Side-chain changes in a minibinder against a HicB family nuclease

The target is a nuclease of the RNase H fold, HicB family.

Target sequence: MTRTFTAIVHKKNDIYIAECPEIGTVSQGYTIEEAVANLQEATELYLEEFPTQQSFRPILTTFEIAVHA

Starting binder sequence: SRRRRQAKERQELVLGPFAREGFEVEVEEAGENELILSATKDGERAAAVYSIDAREARPDPSVPESELQQAFVRFFERLAKRI

Here is the predicted structure of the unmutated complex.
């Protein structure tokens, strides 16, 4: 059995930053795949030492603002 | 140094889950090659000494053993060689 967690990835200069919002772990990589793999390892290691009973998947939504011209 | 600053920024990110859980987290510079990583909540503190060049973590000897301290140090010991 596996548990599914969220990875939010953004690019910063020449690296990718991956964050798990459920746990708060963050990692980096030169590719999206590397950044997510590093995040998975960090999250697994954290949960082995600090098991959590509850984490909620984030909900992605959008909102609009008026832009003054 | 730039290397120390970059290492400090990286370790601040690694403390993210502790901050998420309500710990006050800190990365302190302890000379050119060592950082002190700490998390404190409700009077309980955990801390590890991170060697930048060796990419190794060890217990901060000023912190008495506790379940939190042992888990904190193990996490950083295991992670230090992977990121």
């Amino acid at each position: 059995m596996t548990r599914t967690f969220t990875a939010i990835v953004h690019k910063k200069n020449d690296i990718y930053i991956a964050e798990c919002p459920e746990i708060g772990t963050v990692s980096q990589g030169y590719t999206i795949e590397e950044a997510v793999a590093n995040l998975q390892e960090a999250t697994e290691l954290y949960l082995e030492e600090f098991p959590t009973q509850q984490s909620f998947r984030p909900i992605l939504t959008t909102f609009e603002i008026a832009v003054h011209a | 140094s730039r290397r120390r600053r970059q290492a400090k920024e990286r370790q601040e990110l690694v403390l993210g889950p502790f901050a998420r859980e309500g710990f006050e987290v800190e990365v302190e510079e302890a000379g050119e090659n060592e950082l002190i990583l700490s998390a404190t909540k409700d009077g309980e503190r955990a801390a590890a000494v991170y060697s930048i060049d060796a990419r190794e973590a060890r217990p901060d000897p000023s912190v008495p053993e506790s379940e939190l301290q042992q888990a904190f140090v193990r996490f950083f010991e295991r992670l230090a060689k992977r990121i």

All structures and effects on binding described here come from computation rather than experiment.

1. Arg20→Val, in the binder's first helix, is predicted to be strongly deleterious relative to the starting design, which serves as the first reference. Arg20 hydrogen-bonds to the backbone of target Pro21, whereas the mutant cannot be placed reliably on the target. Valine's side chain cannot make that bond, but its β-branched shape, which suits helices poorly, may also be responsible.

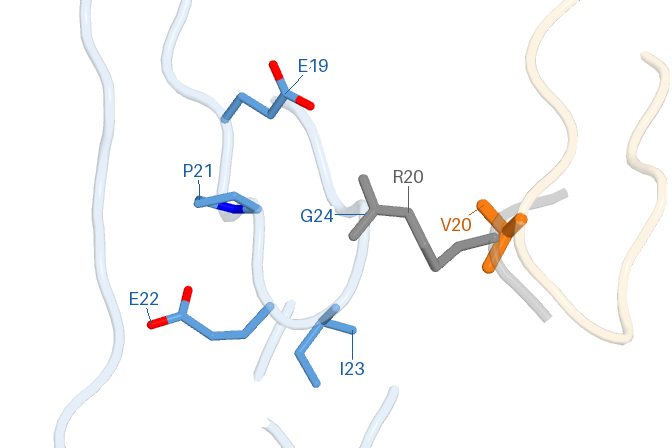
Arg20→Val overlaid on the reference pose near target Pro21 and Ile23, with the old side chain gray, the new one orange and target residues blue. The close-ups each come from a single predicted structure, whose polar contacts are dashed; a bond that most other predictions lack is treated as absent in the text.

2. Glu21→Arg, Phe75→Arg and Leu79→Tyr together send computed binding sharply down. In the reference, binder Glu21 grazes target Tyr46, while Phe75 and Leu79 in the second helix cover target Ala42, Leu45 and Tyr46. The mutant has no dependable binding mode. A charge on this hydrophobic patch is plausibly costly, although no single change can be blamed.

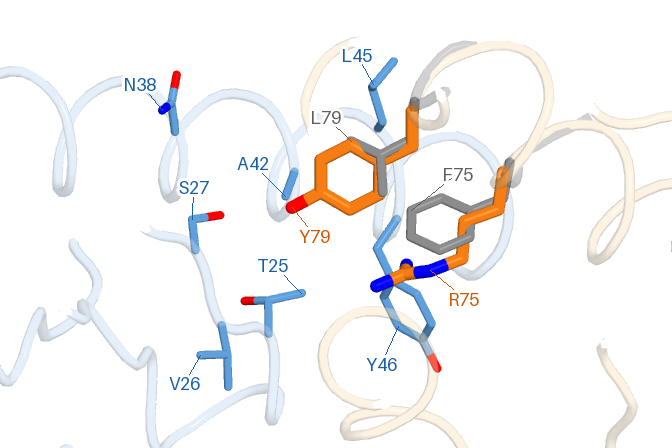
Phe75→Arg and Leu79→Tyr overlaid on the reference pose, with target Ala42, Leu45 and Tyr46.

3. Pro17→Ser is predicted to impair binding severely. The proline ring, in the first helix, rests against target Ile23, Gly24, Thr25 and Tyr46, and with serine no convincing complex emerges. A small polar side chain probably cannot replace the ring's compact nonpolar surface or its restraint on the backbone.

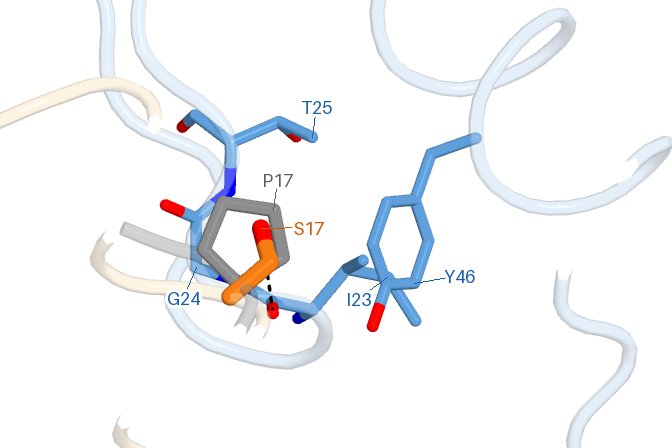
Pro17→Ser beside target Ile23, Gly24, Thr25 and Tyr46.

4. With Phe75→Met, computed binding goes down. Methionine keeps phenylalanine's contacts with target Leu45 and Tyr46 and also reaches target Glu49 and Phe50. The wider reach does not explain the decline, but a flexible chain may fit this surface less well than a flat, rigid ring.

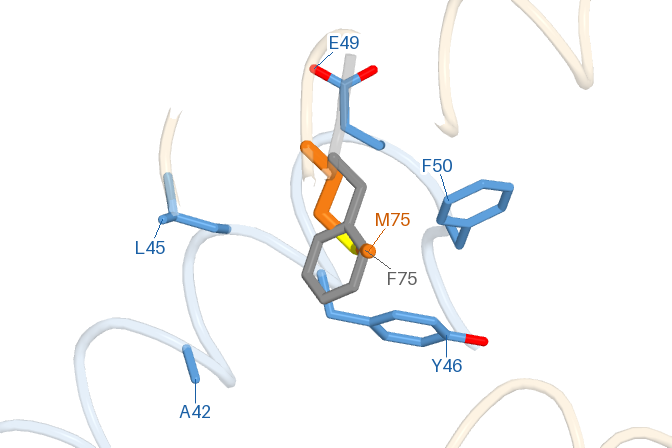
Phe75→Met among target Leu45, Tyr46, Glu49 and Phe50.

5. Arg74→Tyr, in the second helix, is predicted to be highly deleterious. Arg74 lies against target Glu49 and forms a salt bridge with it, while the mutant's position on the target is uncertain. Tyrosine offers bulk without positive charge, which suggests that charge pairing matters at this acidic site.

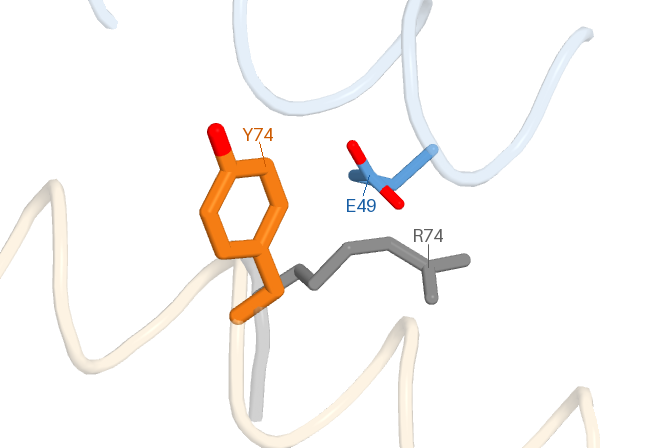
Arg74→Tyr next to target Glu49.

6. Arg82→Gly is predicted to be neutral, and the reference is unchanged. Arg82, at the end of the second helix, packs and pairs its charge with target Glu41, whereas glycine makes no lasting contact. This salt bridge appears dispensable, perhaps because ion pairs near a mobile chain end contribute little.

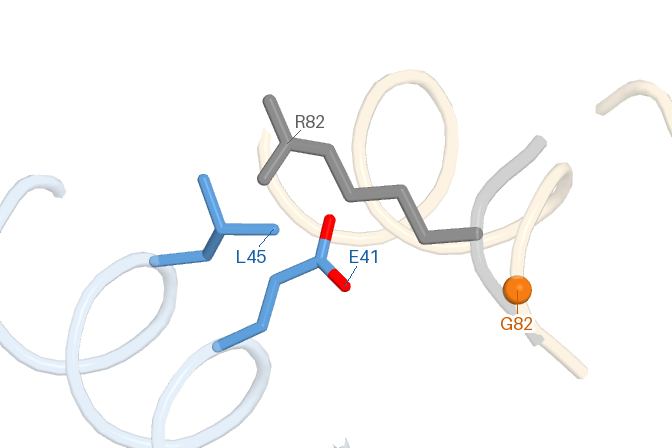
Arg82→Gly with target Glu41 and Leu45.

7. Leu79→Tyr on its own is predicted to impair binding. Leucine contacts target Ala42 and Leu45; tyrosine keeps the former, gives up the latter and hydrogen-bonds to the backbone of target Val26. Binder Leu13 also loses its contact with that valine. The new bond seems not to repay the nonpolar packing lost.

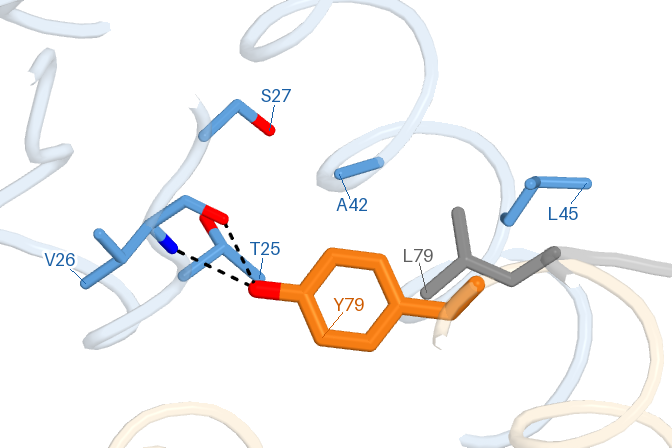
Leu79→Tyr near target Val26, Ala42 and Leu45.

8. Computed binding goes down steeply with Phe75→Glu. The reference sets an aromatic ring against target Leu45 and Tyr46, but the mutant yields no trustworthy arrangement. A carboxylate is probably expensive to bury here, and it may also be repelled by nearby target Glu48 and Glu49.

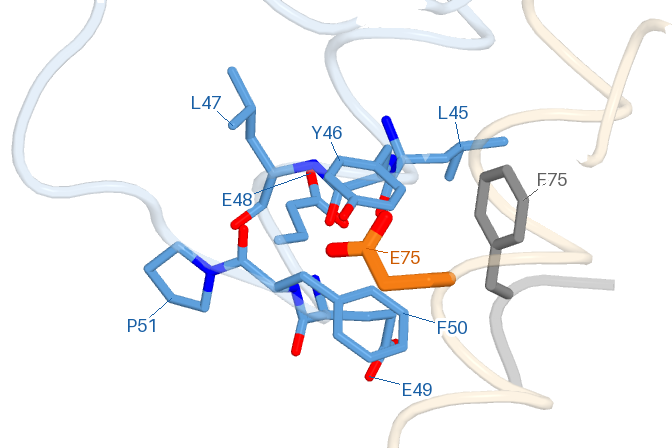
Phe75→Glu overlaid on the reference pose, with target Leu45, Tyr46, Glu48 and Glu49.

9. Arg20→Leu leaves computed binding about level and is not retained. The hydrogen bond to the backbone of target Pro21 gives way to packing against target Ile23. That bond therefore seems replaceable, and leucine may fare better than valine because it reaches farther and sits more comfortably in a helix.

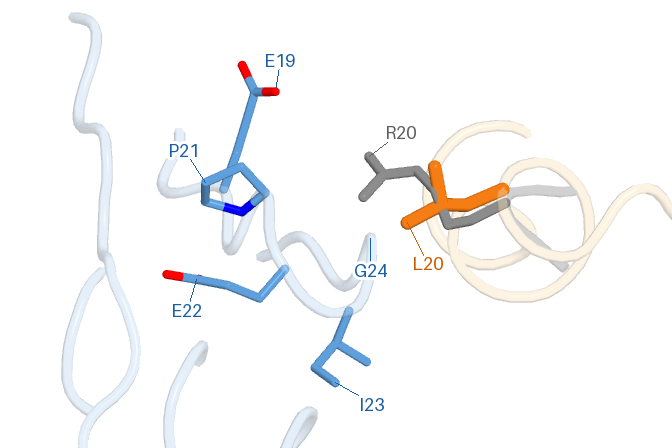
Arg20→Leu beside target Pro21 and Ile23.

10. Leu79→Ile is predicted to be neutral, so leucine stays. Both isomers lie against target Ala42 and Leu45. Taken with the tyrosine mutant, this suggests that the position suits a medium-sized aliphatic side chain and is fairly indifferent to where it branches.

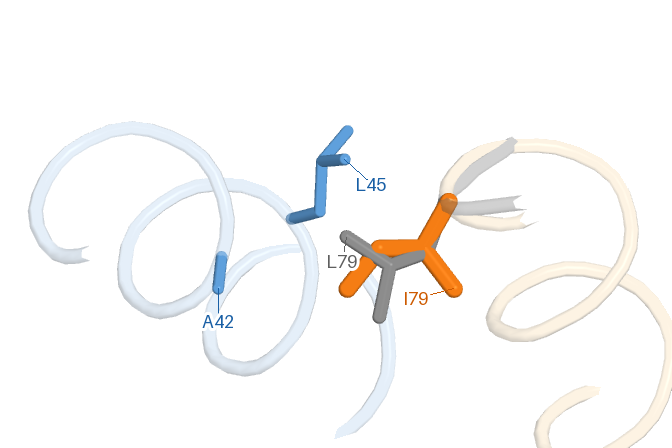
Leu79→Ile with target Ala42 and Leu45.

11. Arg78→His, in the second helix, is predicted to be deleterious. Histidine preserves the contact with target Leu45 but loses arginine's salt bridges to target Glu48 and Glu49. Being shorter and mostly uncharged at neutral pH, it is presumably a poorer partner for these carboxylates.

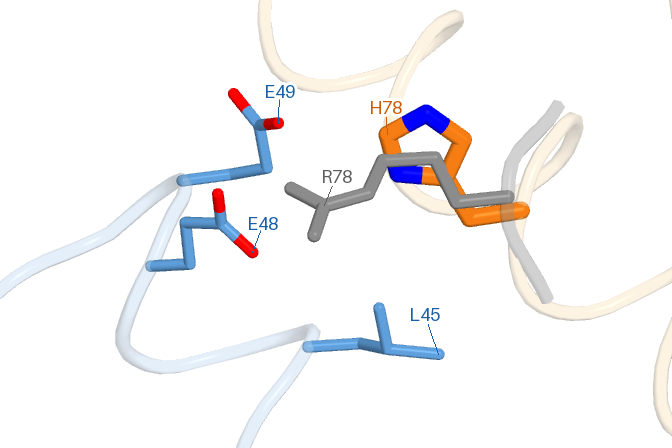
Arg78→His near target Leu45, Glu48 and Glu49.

12. Leu13→Gly, in the first helix, is predicted to improve binding, and this mutant becomes the reference. Leucine's packing against target Val26 is replaced by a hydrogen bond between the two residues' backbones, and binder Phe75 gains contact with target Glu49. Removing the side chain may let the helix approach the target strand more closely.

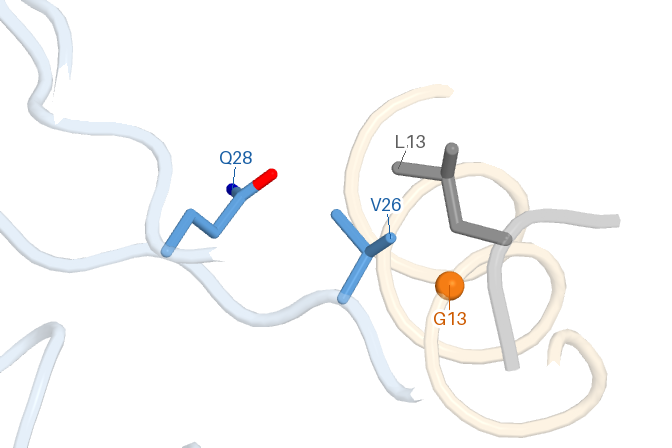
Leu13→Gly beside target Val26 and Gln28.

13. Val14→His is predicted to be beneficial and joins Gly13 in the reference. Valine, in the first helix, only brushes target Thr25, Val26, Ser27 and Ala42, and histidine makes similarly faint contact with all but the threonine. These contacts do not account for the gain.

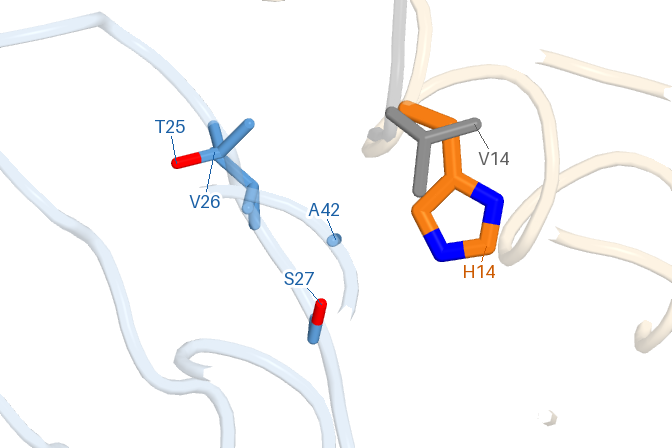
Val14→His with target Thr25, Val26, Ser27 and Ala42.

14. With Asp53→Ala, computed binding is essentially unchanged, and the reference stands. Neither residue makes sustained contact with the target from this binder loop, consistent with the negative charge mattering little to the interface.

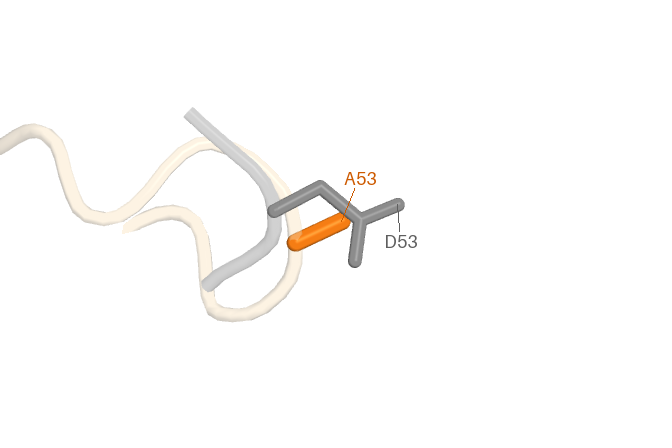
Asp53→Ala, with no target residue near enough to draw.

15. Phe75→Tyr is predicted to be neutral and is not carried forward. Tyrosine maintains the packing against target Leu45 and Tyr46 and touches target Glu49, while binder Ile83 gains contact with target Ala42. Unlike methionine and glutamate, it preserves the aromatic ring, which appears to be the feature that counts.

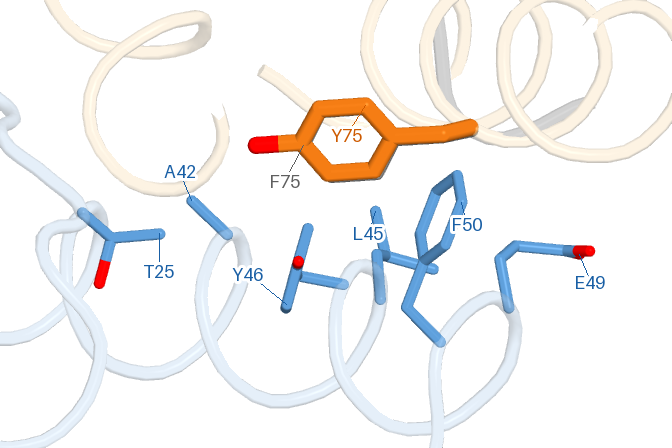
Phe75→Tyr among target Leu45, Tyr46 and Glu49.

16. Ala71→Ile, in the second helix, is predicted to impair binding greatly. Alanine's methyl group sits against target Phe50, and the isoleucine mutant finds no well-defined placement. There is probably too little room between the helix and that ring for a larger side chain, even a hydrophobic one.

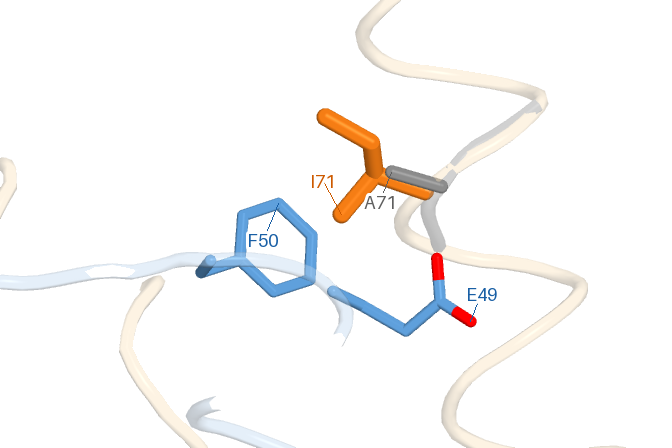
Ala71→Ile overlaid on the reference pose, with target Glu49 and Phe50.

17. Ala71→Met drives computed binding far down. Methionine still touches target Phe50, but the binder shifts. Its Arg10 gains a salt bridge to target Glu41, and the backbones of its Glu12 and Gly13 hydrogen-bond to target Gln28. Meanwhile, Gly13 loses its bond to target Val26, and binder Pro17 leaves target Ile23 and Gly24. As with isoleucine, added bulk seems incompatible with the original fit.

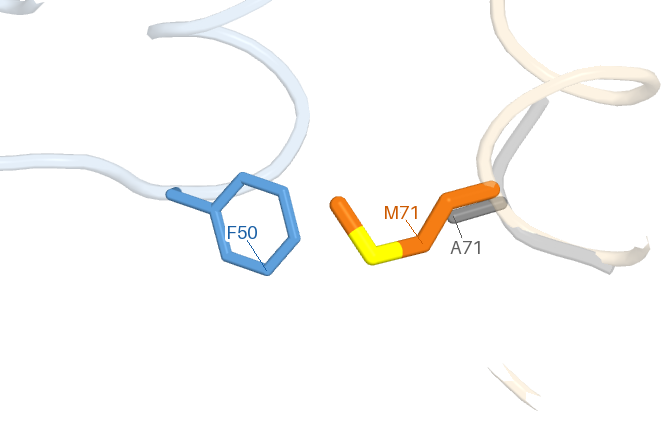
Ala71→Met beside target Phe50, with the old binder overlaid on the new pose.

18. Gly13→Leu, Gly16→Ala and Asp53→Ala are together predicted to improve binding, and all three enter the reference. The restored Leu13 trades glycine's backbone bond for packing against target Val26 and Gln28. One helical turn along, Ala16 meets target Val26, where Gly16 only skims target Gly24. Binder Arg20 gains contact with that glycine, binder Pro17 loses target Ile23, and position 53 still has no stable contact. Fuller nonpolar cover of the strand may explain the gain; Asp53→Ala alone is neutral, but neither helix change is isolated in this background.

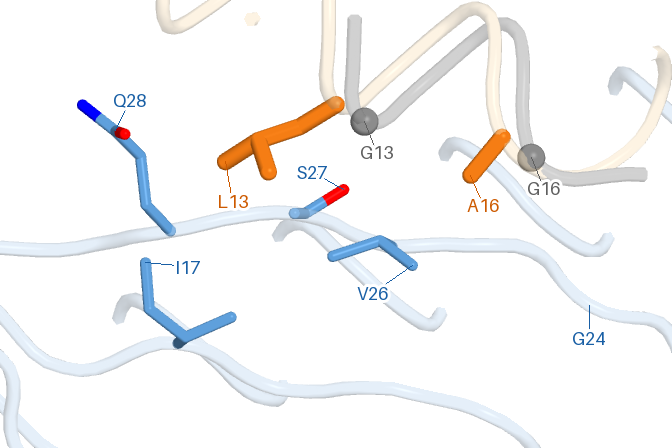
Gly13→Leu and Gly16→Ala near target Gly24, Val26 and Gln28.

19. Gln11→Leu is predicted to be deleterious, so glutamine remains. Neither side chain engages the target consistently from this first-helix position, yet binder Arg20 loses contact with target Gly24, and binder Ile83 with target Asn38. The effect seems indirect, and the contacts do not reveal its cause.

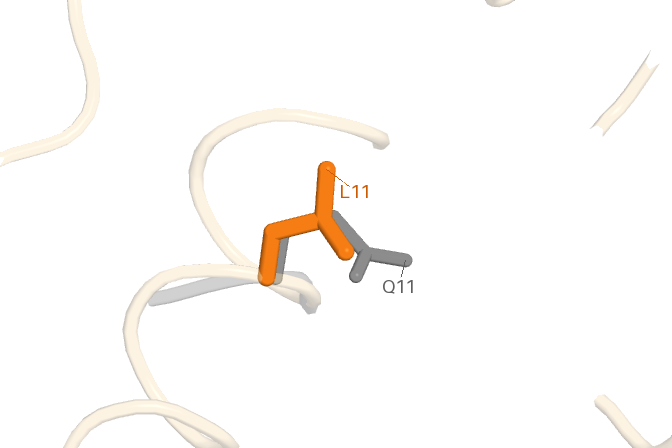
Gln11→Leu, with no target residue close enough to show.

The best design overall is mutant 18, whose predicted binding is far better than that of the starting design. Its net changes are Val14→His, Gly16→Ala and Asp53→Ala, and its interface is modelled with confidence.

Final binder sequence: SRRRRQAKERQELHLAPFAREGFEVEVEEAGENELILSATKDGERAAAVYSIAAREARPDPSVPESELQQAFVRFFERLAKRI

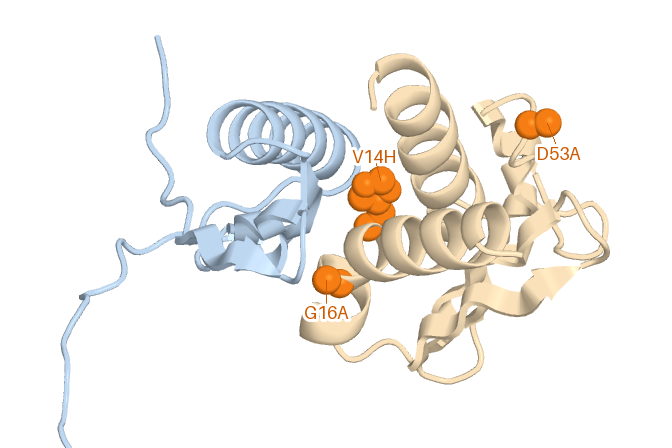
The final complex, with the target pale blue, the binder pale orange and the side chains that differ from the start as orange spheres.

The predictions favor a binder whose first helix fits closely along the target strand. Binder Leu13 and Ala16 cover target Val26, and Pro17 rests against target Gly24, Thr25 and Tyr46. Position 13 may depend on its neighbours, since glycine outperforms leucine in the starting background. Histidine is preferred to valine at 14 for reasons that remain unclear, and position 20 accepts arginine or leucine.

On the second helix, they favor nonpolar packing flanked by positive charge: a small alanine at 71 against target Phe50, phenylalanine or tyrosine at 75 against target Leu45 and Tyr46, and leucine or isoleucine at 79 against target Ala42 and Leu45. Arginines at 74 and 78 pair with the acidic patch of target Glu48 and Glu49, whereas the one at 82 appears optional. The predictions disfavor leucine at 11, serine at 17, valine at 20, bulk at 71, methionine or glutamate at 75, tyrosine at 79, and loss of the charge at 74 or 78.